The target is a CRM domain-containing protein from Bacillota: MTTKQRAYLKGLAMNIDPIYQIGKSAITPELTQGIAEALEARELIKINVLKNCTEDINELAKIIAERTRSEVVQVIGRKIVLYKESKDKKKIFLPGEEKIKDKA

The starting binder is a nanobody (VHH): QVQLVESGGGLVQAGGSLRLSCAASRRLSSLYDVAWFRQAPGKEREFVAKIIIFADRTTYGDSVKGRFTISRDKGKNTVYLQMDSLKPEDTAVYYCAARKMYSYSDGPSEYDYWGQGTQVTVSS

Predicted starting complex, target first:
């Protein structure tokens, strides 16, 4: 992921709400499966990490991204932003990616 | 705030069917899931079914699996519960509930928004 692509995704993430909340139980297999499913459907998601989760947030983000085969776009405050291109439901087109174009 | 309004409840004979509707005041895409709960007199609220909006993935309580179907129309703010093969044990007030985030479980305390309920009565 290029610096330009990451900046683009950070901009999109400003307008999305978290859909997962991680607390004391940290990462479970069920949560991992849900996150992977959400990434396939939306490509870009935000996770809220409660203060009662004592894990280092940057390490937590790395672990989740590894398990879901996604990329960490941003860790800001207690929020983690993840990105994964959807195989079947691609909606986000990063800077420098080829799009379907009309020649005009 | 999300407002939820249930409709479609009523009296039906055992073996019959009813379809409940839950209308939301906001786009369903702003929600993680919409669920149905029910409460019979003197009992606690029981999970019936949910639909995870971004995936259209459904989950059912054991007592209704195979008889009830939760669904929604894309582009509409309405979720449905089709109840078939109704039994007297299905008699309850049915509640629509919603949440914006998933945390770990599907208990009633995990849901932020609730409708006022609709009565379903199944006679033998």
């Amino acid at each position: 992921m290029t610096t330009k692509q990451r900046a683009y995704l950070k901009g999109l993430a400003m307008n999305i709400d978290p859909i997962y909340q991680i607390g004391k139980s940290a990462i479970t297999p069920e949560l991992t499966q849900g996150i992977a499913e959400a990434l396939e459907a939306r490509e870009l998601i935000k996770i809220n990490v409660l203060k009662n989760c004592t894990e280092d947030i940057n390490e937590l983000a790395k672990i989740i991204a590894e398990r879901t085969r996604s990329e960490v776009v941003q860790v800001i405050g207690r929020k983690i932003v993840l990105y994964k291109e959807s195989k079947d439901k691609k909606k986000i087109f990063l800077p420098g990616e080829e799009k379907i174009k009309d020649k005009a | 705030q999300v407002q939820l309004v249930e409709s479609g409840g009523g009296l039906v004979q055992a073996g019959g069917s009813l379809r409940l509707s839950c209308a939301a005041s906001r786009r369903l895409s702003s929600l993680y899931d919409v669920a149905w709960f029910r409460q019979a007199p003197g009992k606690e609220r029981e999970f019936v079914a949910k639909i995870i909006i971004f995936a259209d993935r459904t989950t059912y309580g054991d007592s209704v699996k195979g008889r009830f179907t939760i669904s929604r129309d894309k582009g509409k703010n309405t979720v449905y519960l089709q109840m078939d093969s109704l039994k007297p044990e299905d008699t309850a007030v049915y509640y629509c509930a919603a949440r914006k985030m998933y945390s770990y479980s599907d208990g009633p305390s995990e849901y932020d928004y609730w409708g006022q309920g609709t009565q379903v009565t199944v006679s033998s």

The site includes target strand residues Y20, Q21 and I22, loop residues P18, I19, G23, S25, A26 and T28, and helical residues from E30 to R42. Numbering runs sequentially along each chain, without an antibody scheme. All structures and binding outcomes here are predicted by a model, and none is measured.

Each candidate alters the working design, the best binder so far, and replaces it only by outperforming it.

## Candidate 1

Where do Y to Q at position 32 and Y to S at position 104 leave predicted binding? Far behind the starting design, which stays. Binder Y32, in CDR1, packs against and hydrogen-bonds to target Y20. Binder Y104, in CDR3, rests on target S25 and hydrogen-bonds to the backbone of G23 and A26. The candidate has no reliable placement, perhaps because both rings are gone.

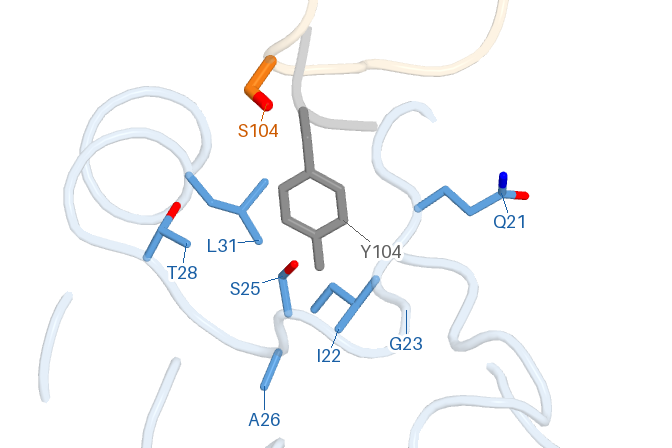
Y to S at position 104, overlaid on the earlier pose near target G23, S25 and A26, with the old side chain gray, the new orange and the target blue. The close-ups each come from a single predicted structure, whose polar contacts are dashed; the text counts only contacts that most of the models share.

## Candidate 2

Do S to K at position 29, L to I at position 31 and Y to L at position 104 loosen the modelled hold? Yes, it weakens. In CDR1, position 29 keeps its backbone hydrogen bond to target R42, and position 31 still just brushes that residue. Binder L104, lacking a hydroxyl, loses tyrosine's contacts. This seems the likeliest cause, despite a new hydrogen bond from binder S103 to target Q21.

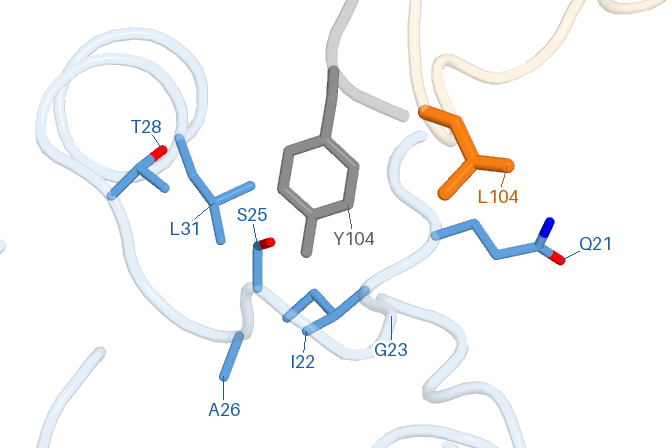
Y to L at position 104, near target G23, S25 and A26.

## Candidate 3

Does predicted binding rise, fall or hold with F to E at position 54 and Y to M at position 104? It falls sharply, leaving the pose uncertain. Binder F54, in CDR2, lies against target E37, A38 and A41. Glutamate would bring a negative charge beside E37, while methionine cannot reproduce Y104's hydrogen bonds. Either could hurt.

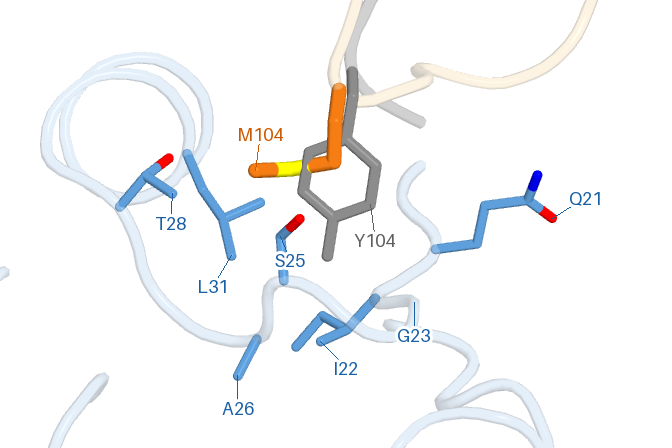
Y to M at position 104, near target G23, S25 and A26.

## Candidate 4

Is it true that L to Q at position 31 and Y to T at position 102 impair recognition? Yes, severely in the prediction, which finds no dependable pose. Binder L31 only grazes target R42, but binder Y102, in CDR3, pairs backbone to backbone with target I19 and Q21 and packs on target Y20 and L31. Threonine could keep the pairing but probably cannot cover that surface.

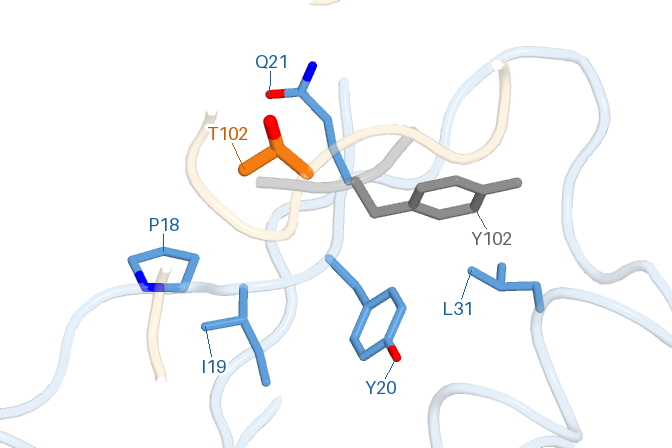
Y to T at position 102, overlaid on the earlier pose near target I19, Y20, Q21 and L31.

## Candidate 5

Do S to V at position 29 and M to F at position 101 improve the fit? No, predicted binding is much worse, with no trustworthy pose. Binder S29 bonds to target R42 through its backbone, which valine retains. Binder M101, in CDR3, lies across target P18, I19 and Q21, where a rigid ring may fit less well than a flexible chain.

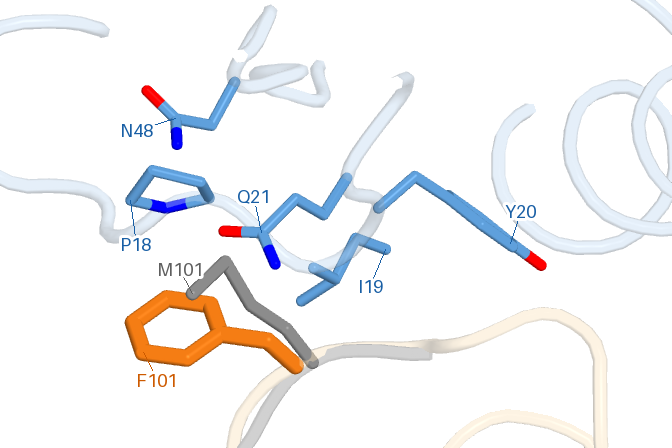
M to F at position 101, overlaid on the earlier pose near target P18, I19 and Q21.

## Candidate 6

Could Y to W at position 32, F to Y at position 54 and M to F at position 101 weaken the interaction? Yes, a large loss is expected, and the binder's placement is unclear. All three side chains grow, at the contacts with target Y20, the A38 helix and P18 respectively. Crowding is plausible, but no single substitution can be blamed.

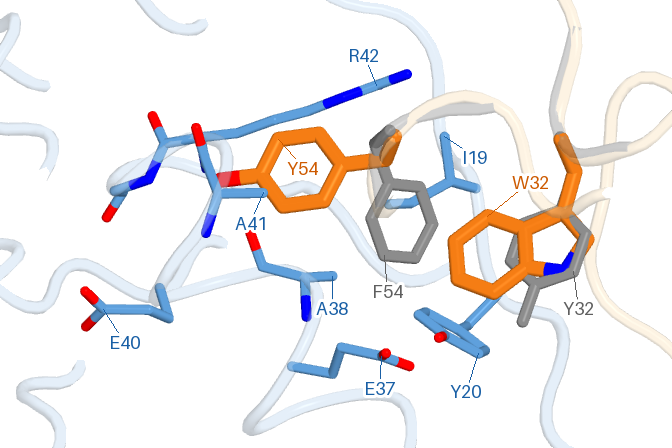
F to Y at position 54 and Y to W at position 32, overlaid on the earlier pose near target Y20, E37 and A41.

## Candidate 7

How does a candidate with Y to F at position 32, A to E at position 55 and M to S at position 101 compare? It is predicted to trail badly, without a credible pose. Phenylalanine removes the hydroxyl that bonds to target Y20. Binder A55, in CDR2, skims target E37, which could repel glutamate, and serine may be too small to replace M101's packing.

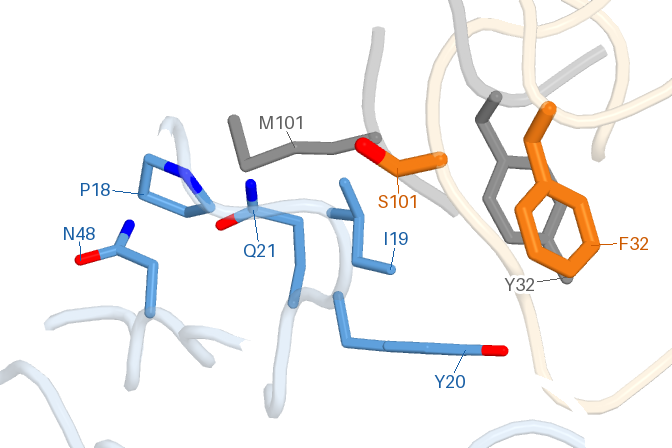
M to S at position 101 and Y to F at position 32, near target P18, I19, Y20 and Q21.

## Candidate 8

Is the computed hold reduced by F to L at position 54, Y to M at position 102 and Y to K at position 104? Yes, greatly, and no clear pose emerges. These substitutions strip the rings from the contacts with the target's A38 helix, Y20 and S25 loop. Nonaromatic chains probably cannot supply such broad, flat surfaces.

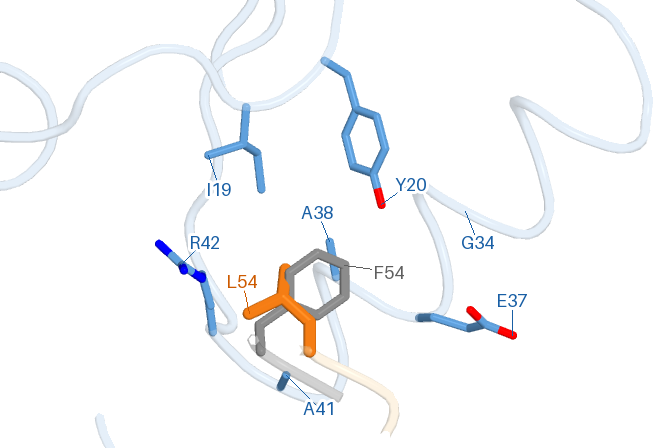
F to L at position 54, near target E37, A38 and A41.

## Candidate 9

Is modelled binding increased, decreased or unchanged by Y to G at position 32, K to N at position 100 and Y to R at position 104? It is heavily decreased, with the pose unresolved. Binder K100, in CDR3, hardly reaches target P18 and I19, so the tyrosines seem the greater losses. Glycine leaves nothing to pack on target Y20. The starting design remains the working design.

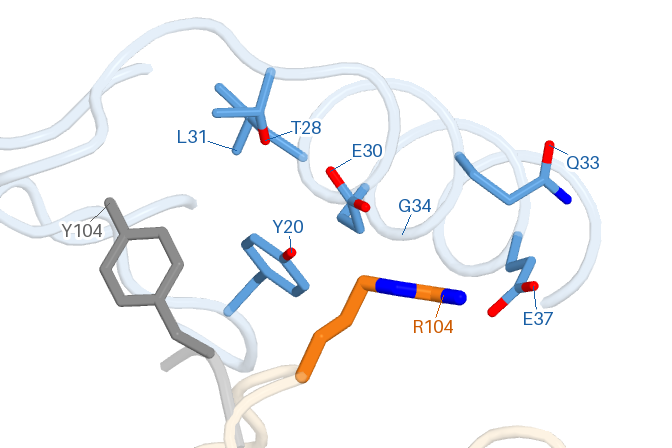
Y to R at position 104, with target T28, E30, L31 and E37.

## Candidate 10

Would it be true to say that Y to F at position 32 and A to S at position 55 impair recognition? No, predicted recognition improves, and both carry into a new working design. Binder F32 gives up the hydrogen bond to target Y20 but packs on both Y20 and I19, a nonpolar setting that may suit a plain ring. Binder S55 has no lasting contact, whereas alanine grazed target E37.

Neither substitution is isolated. Still, F32 also appears in candidate 7, so that loss probably involves its other substitutions.

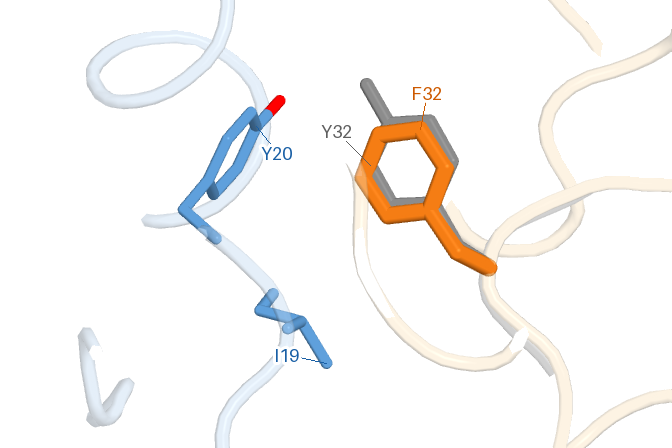
Y to F at position 32, beside target I19 and Y20.

## Candidate 11

Is the interface more complementary with F to Y at position 54 and Y to R at position 104? No, computed binding worsens greatly. Binder Y54 keeps its helix packing, trades target I19 for Y20, and hydrogen-bonds to Y20 and the G34 backbone. Binder R104, however, loses the backbone bonds and the packing on target I22, G23, S25 and L31 that Y104 makes in the working design. Binder Y102 also slips off target L31. These losses apparently outweigh the gains, which include a bond from binder S103 to target Q21.

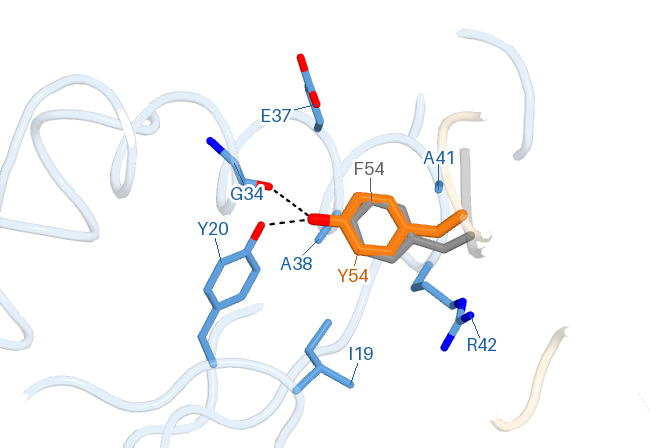
F to Y at position 54, near target Y20, G34, E37 and A41.

## Candidate 12

Might F to R at position 32 and F to Y at position 54 weaken the interaction? Yes, the model expects weaker binding. Binder R32 packs on and hydrogen-bonds to target Y20 but leaves I19. Binder Y54 again bonds to target Y20 and G34, with wider packing, and binder S55 meets target E37, while binder Y104 loses target I22. The added contacts do not explain the decline, though a charge replacing the ring beside I19 might.

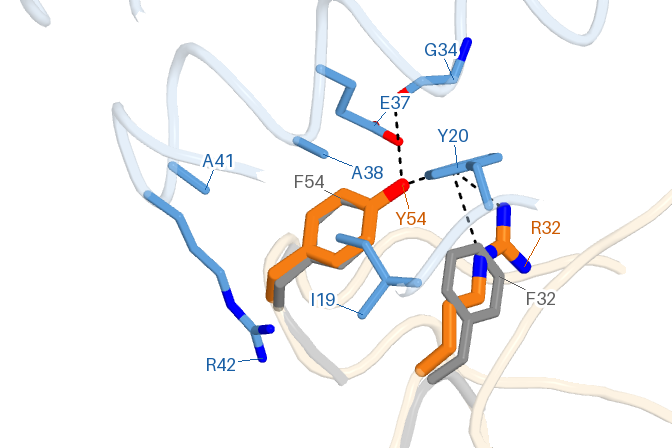
F to Y at position 54 and F to R at position 32, near target I19, Y20, G34 and E37.

## Candidate 13

Where does predicted binding stand with S to D at position 29, Y to W at position 102 and G to S at position 107? Ahead, so all three join the working design. Binder W102 keeps the backbone pairing with target I19 and Q21 and the packing on target Y20 and L31, and its larger ring also reaches E30.

That is a plausible source of the gain, although it is not tested alone. Position 29 only skims target R42 before and after, and position 107, in CDR3, makes no persistent contact.

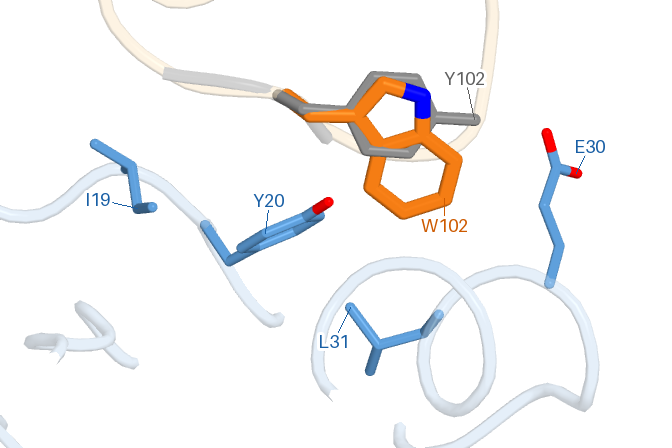
Y to W at position 102, near target I19, Y20, E30 and L31.

## Candidate 14

Do F to L at position 54 and Y to W at position 104 slacken the predicted hold? Yes, drastically, and the pose becomes unreliable. Binder F54 now spans target I19, E37, A38, A41 and R42, probably too much for leucine. Binder Y104 nestles against target I22, G23, S25, A26 and T28. Tryptophan is aromatic too, but bulkier and without the hydroxyl.

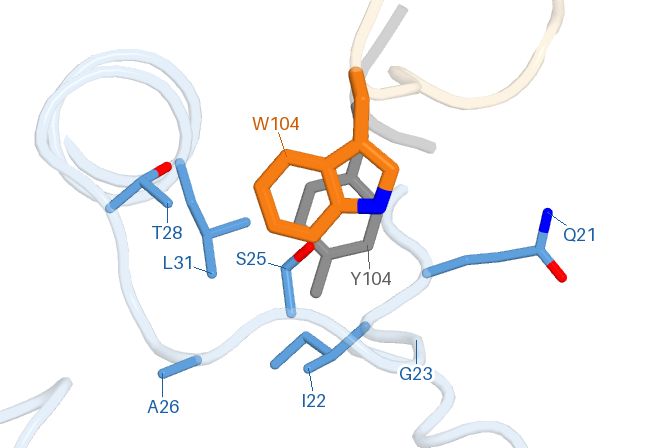
Y to W at position 104, near target I22, G23, S25, A26 and T28.

## Candidate 15

Do F to I at position 32 and Y to L at position 104 raise, lower or preserve expected binding? They lower it steeply. Binder I32 keeps target I19 but loses Y20, and binder L104 merely brushes target T28. Binder D29, R57 and M101 gain contacts with target R42, Q33 and Y20 respectively, evidently too little to compensate. Hydrophobicity alone seems not to replace these rings.

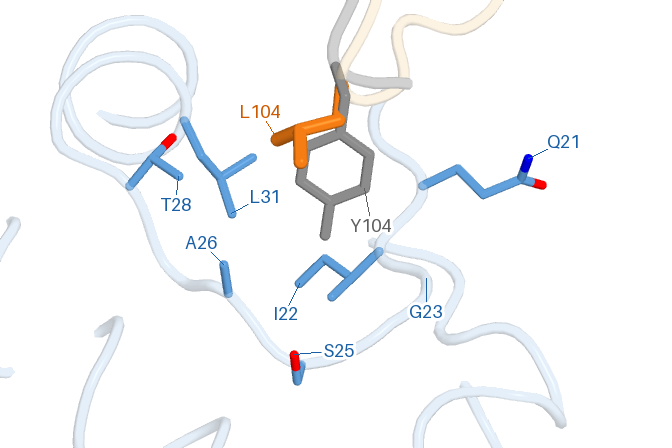
Y to L at position 104, near target G23, A26 and T28.

## Candidate 16

Does the claim hold that F to W at position 32 and S to H at position 103 impair recognition? It does, as the prediction is far poorer and yields no convincing pose. Binder F32 fits against target I19 and Y20, while binder S103, in CDR3, scarcely meets target Q21. Both replacements add bulk, and either may crowd the target's strand.

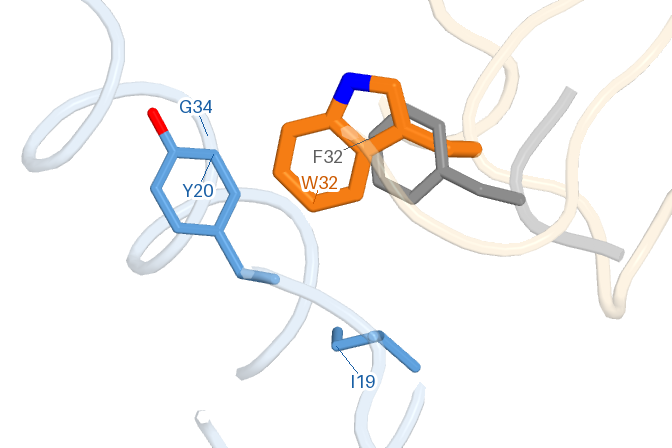
F to W at position 32, near target I19, Y20 and G34.

## Candidate 17

Do D to V at position 29, S to D at position 55 and S to E at position 103 make a better fit? No, modelled binding drops a long way, and the pose is in doubt. Positions 29 and 103 make only glancing contact, with target R42 and Q21. Binder S55 now packs on target E37, so aspartate may be repelled, as suspected for glutamate in candidate 7.

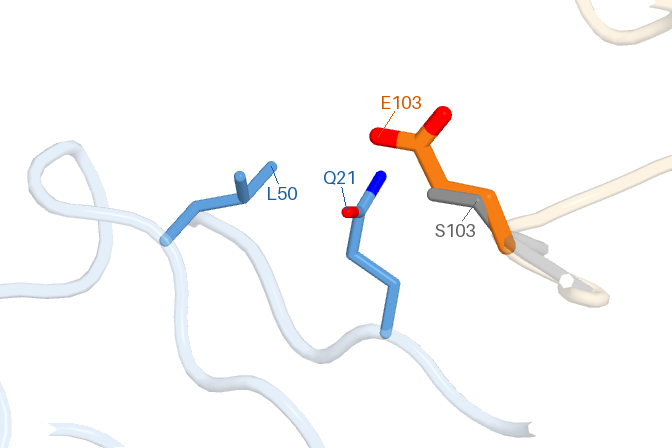
S to E at position 103, overlaid on the earlier pose near target Q21 and L50.

## Candidate 18

Could F to Y at position 32, I to V at position 52 and S to V at position 55 weaken the interaction? Yes, and the predicted loss is large. Binder Y32 regains its hydrogen bond to target Y20 but leaves I19. In CDR2, V52 loses isoleucine's faint contact with target E37, V55 only grazes it, and R57 stops packing on it. Binder F54 also loses target I19 and R42.

Binder D29, M101 and W102 gain contacts with target R42, Y20 and Q21 respectively, but the looser CDR2 packing seems to matter more.

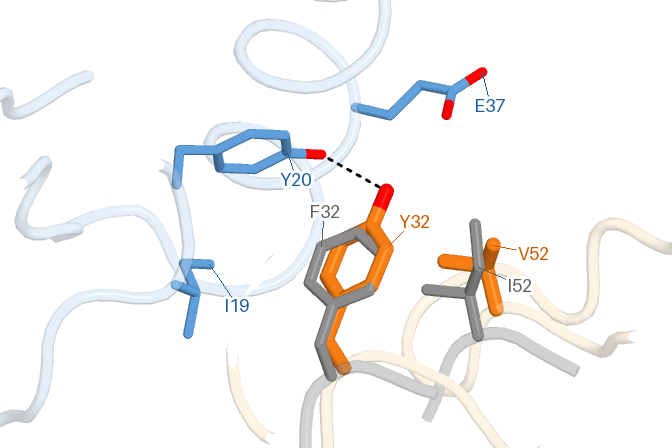
F to Y at position 32 and I to V at position 52, near target I19, Y20 and E37.

## What the target favors

The best design is candidate 13, carrying D29, F32, S55, W102 and S107. It has a confidently modelled interface and is predicted to bind far better than the starting design.

Its sequence is: QVQLVESGGGLVQAGGSLRLSCAASRRLDSLFDVAWFRQAPGKEREFVAKIIIFSDRTTYGDSVKGRFTISRDKGKNTVYLQMDSLKPEDTAVYYCAARKMWSYSDSPSEYDYWGQGTQVTVSS

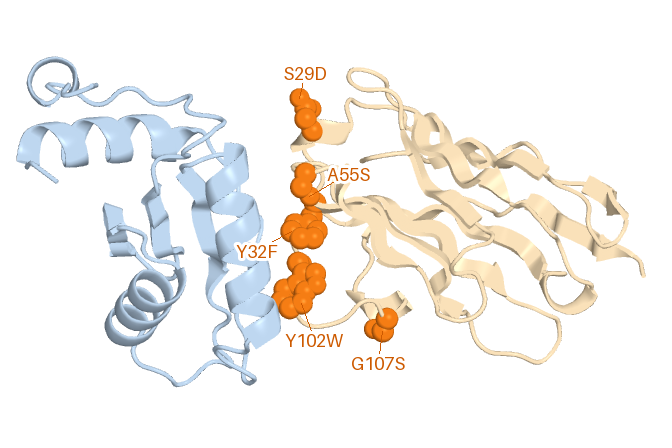
The final complex, with the target pale blue, the binder pale orange and side chains that differ from the start as orange spheres.

Although substitutions always come in groups, the predictions favor a binder built around aromatic rings. Binder F32 covers target I19 and Y20, and F54 bridges I19 and the helix from E37 to R42. Binder W102 pairs with the backbone of target I19 and Q21 while reaching Y20, E30 and L31. Binder Y104 combines packing with hydrogen bonds to the backbone of target G23 and A26, and every candidate replacing it fares worse.

Around these rings, the predictions favor a flexible M101 over target P18, I19 and Q21, a small neutral S55 beside target E37, and R57 forming a salt bridge with E37. They argue against acids at binder positions 54 and 55, extra bulk at 32, 101 and 103, and trading any of the rings for a nonaromatic side chain, or adding hydrogen bonds at the expense of close packing.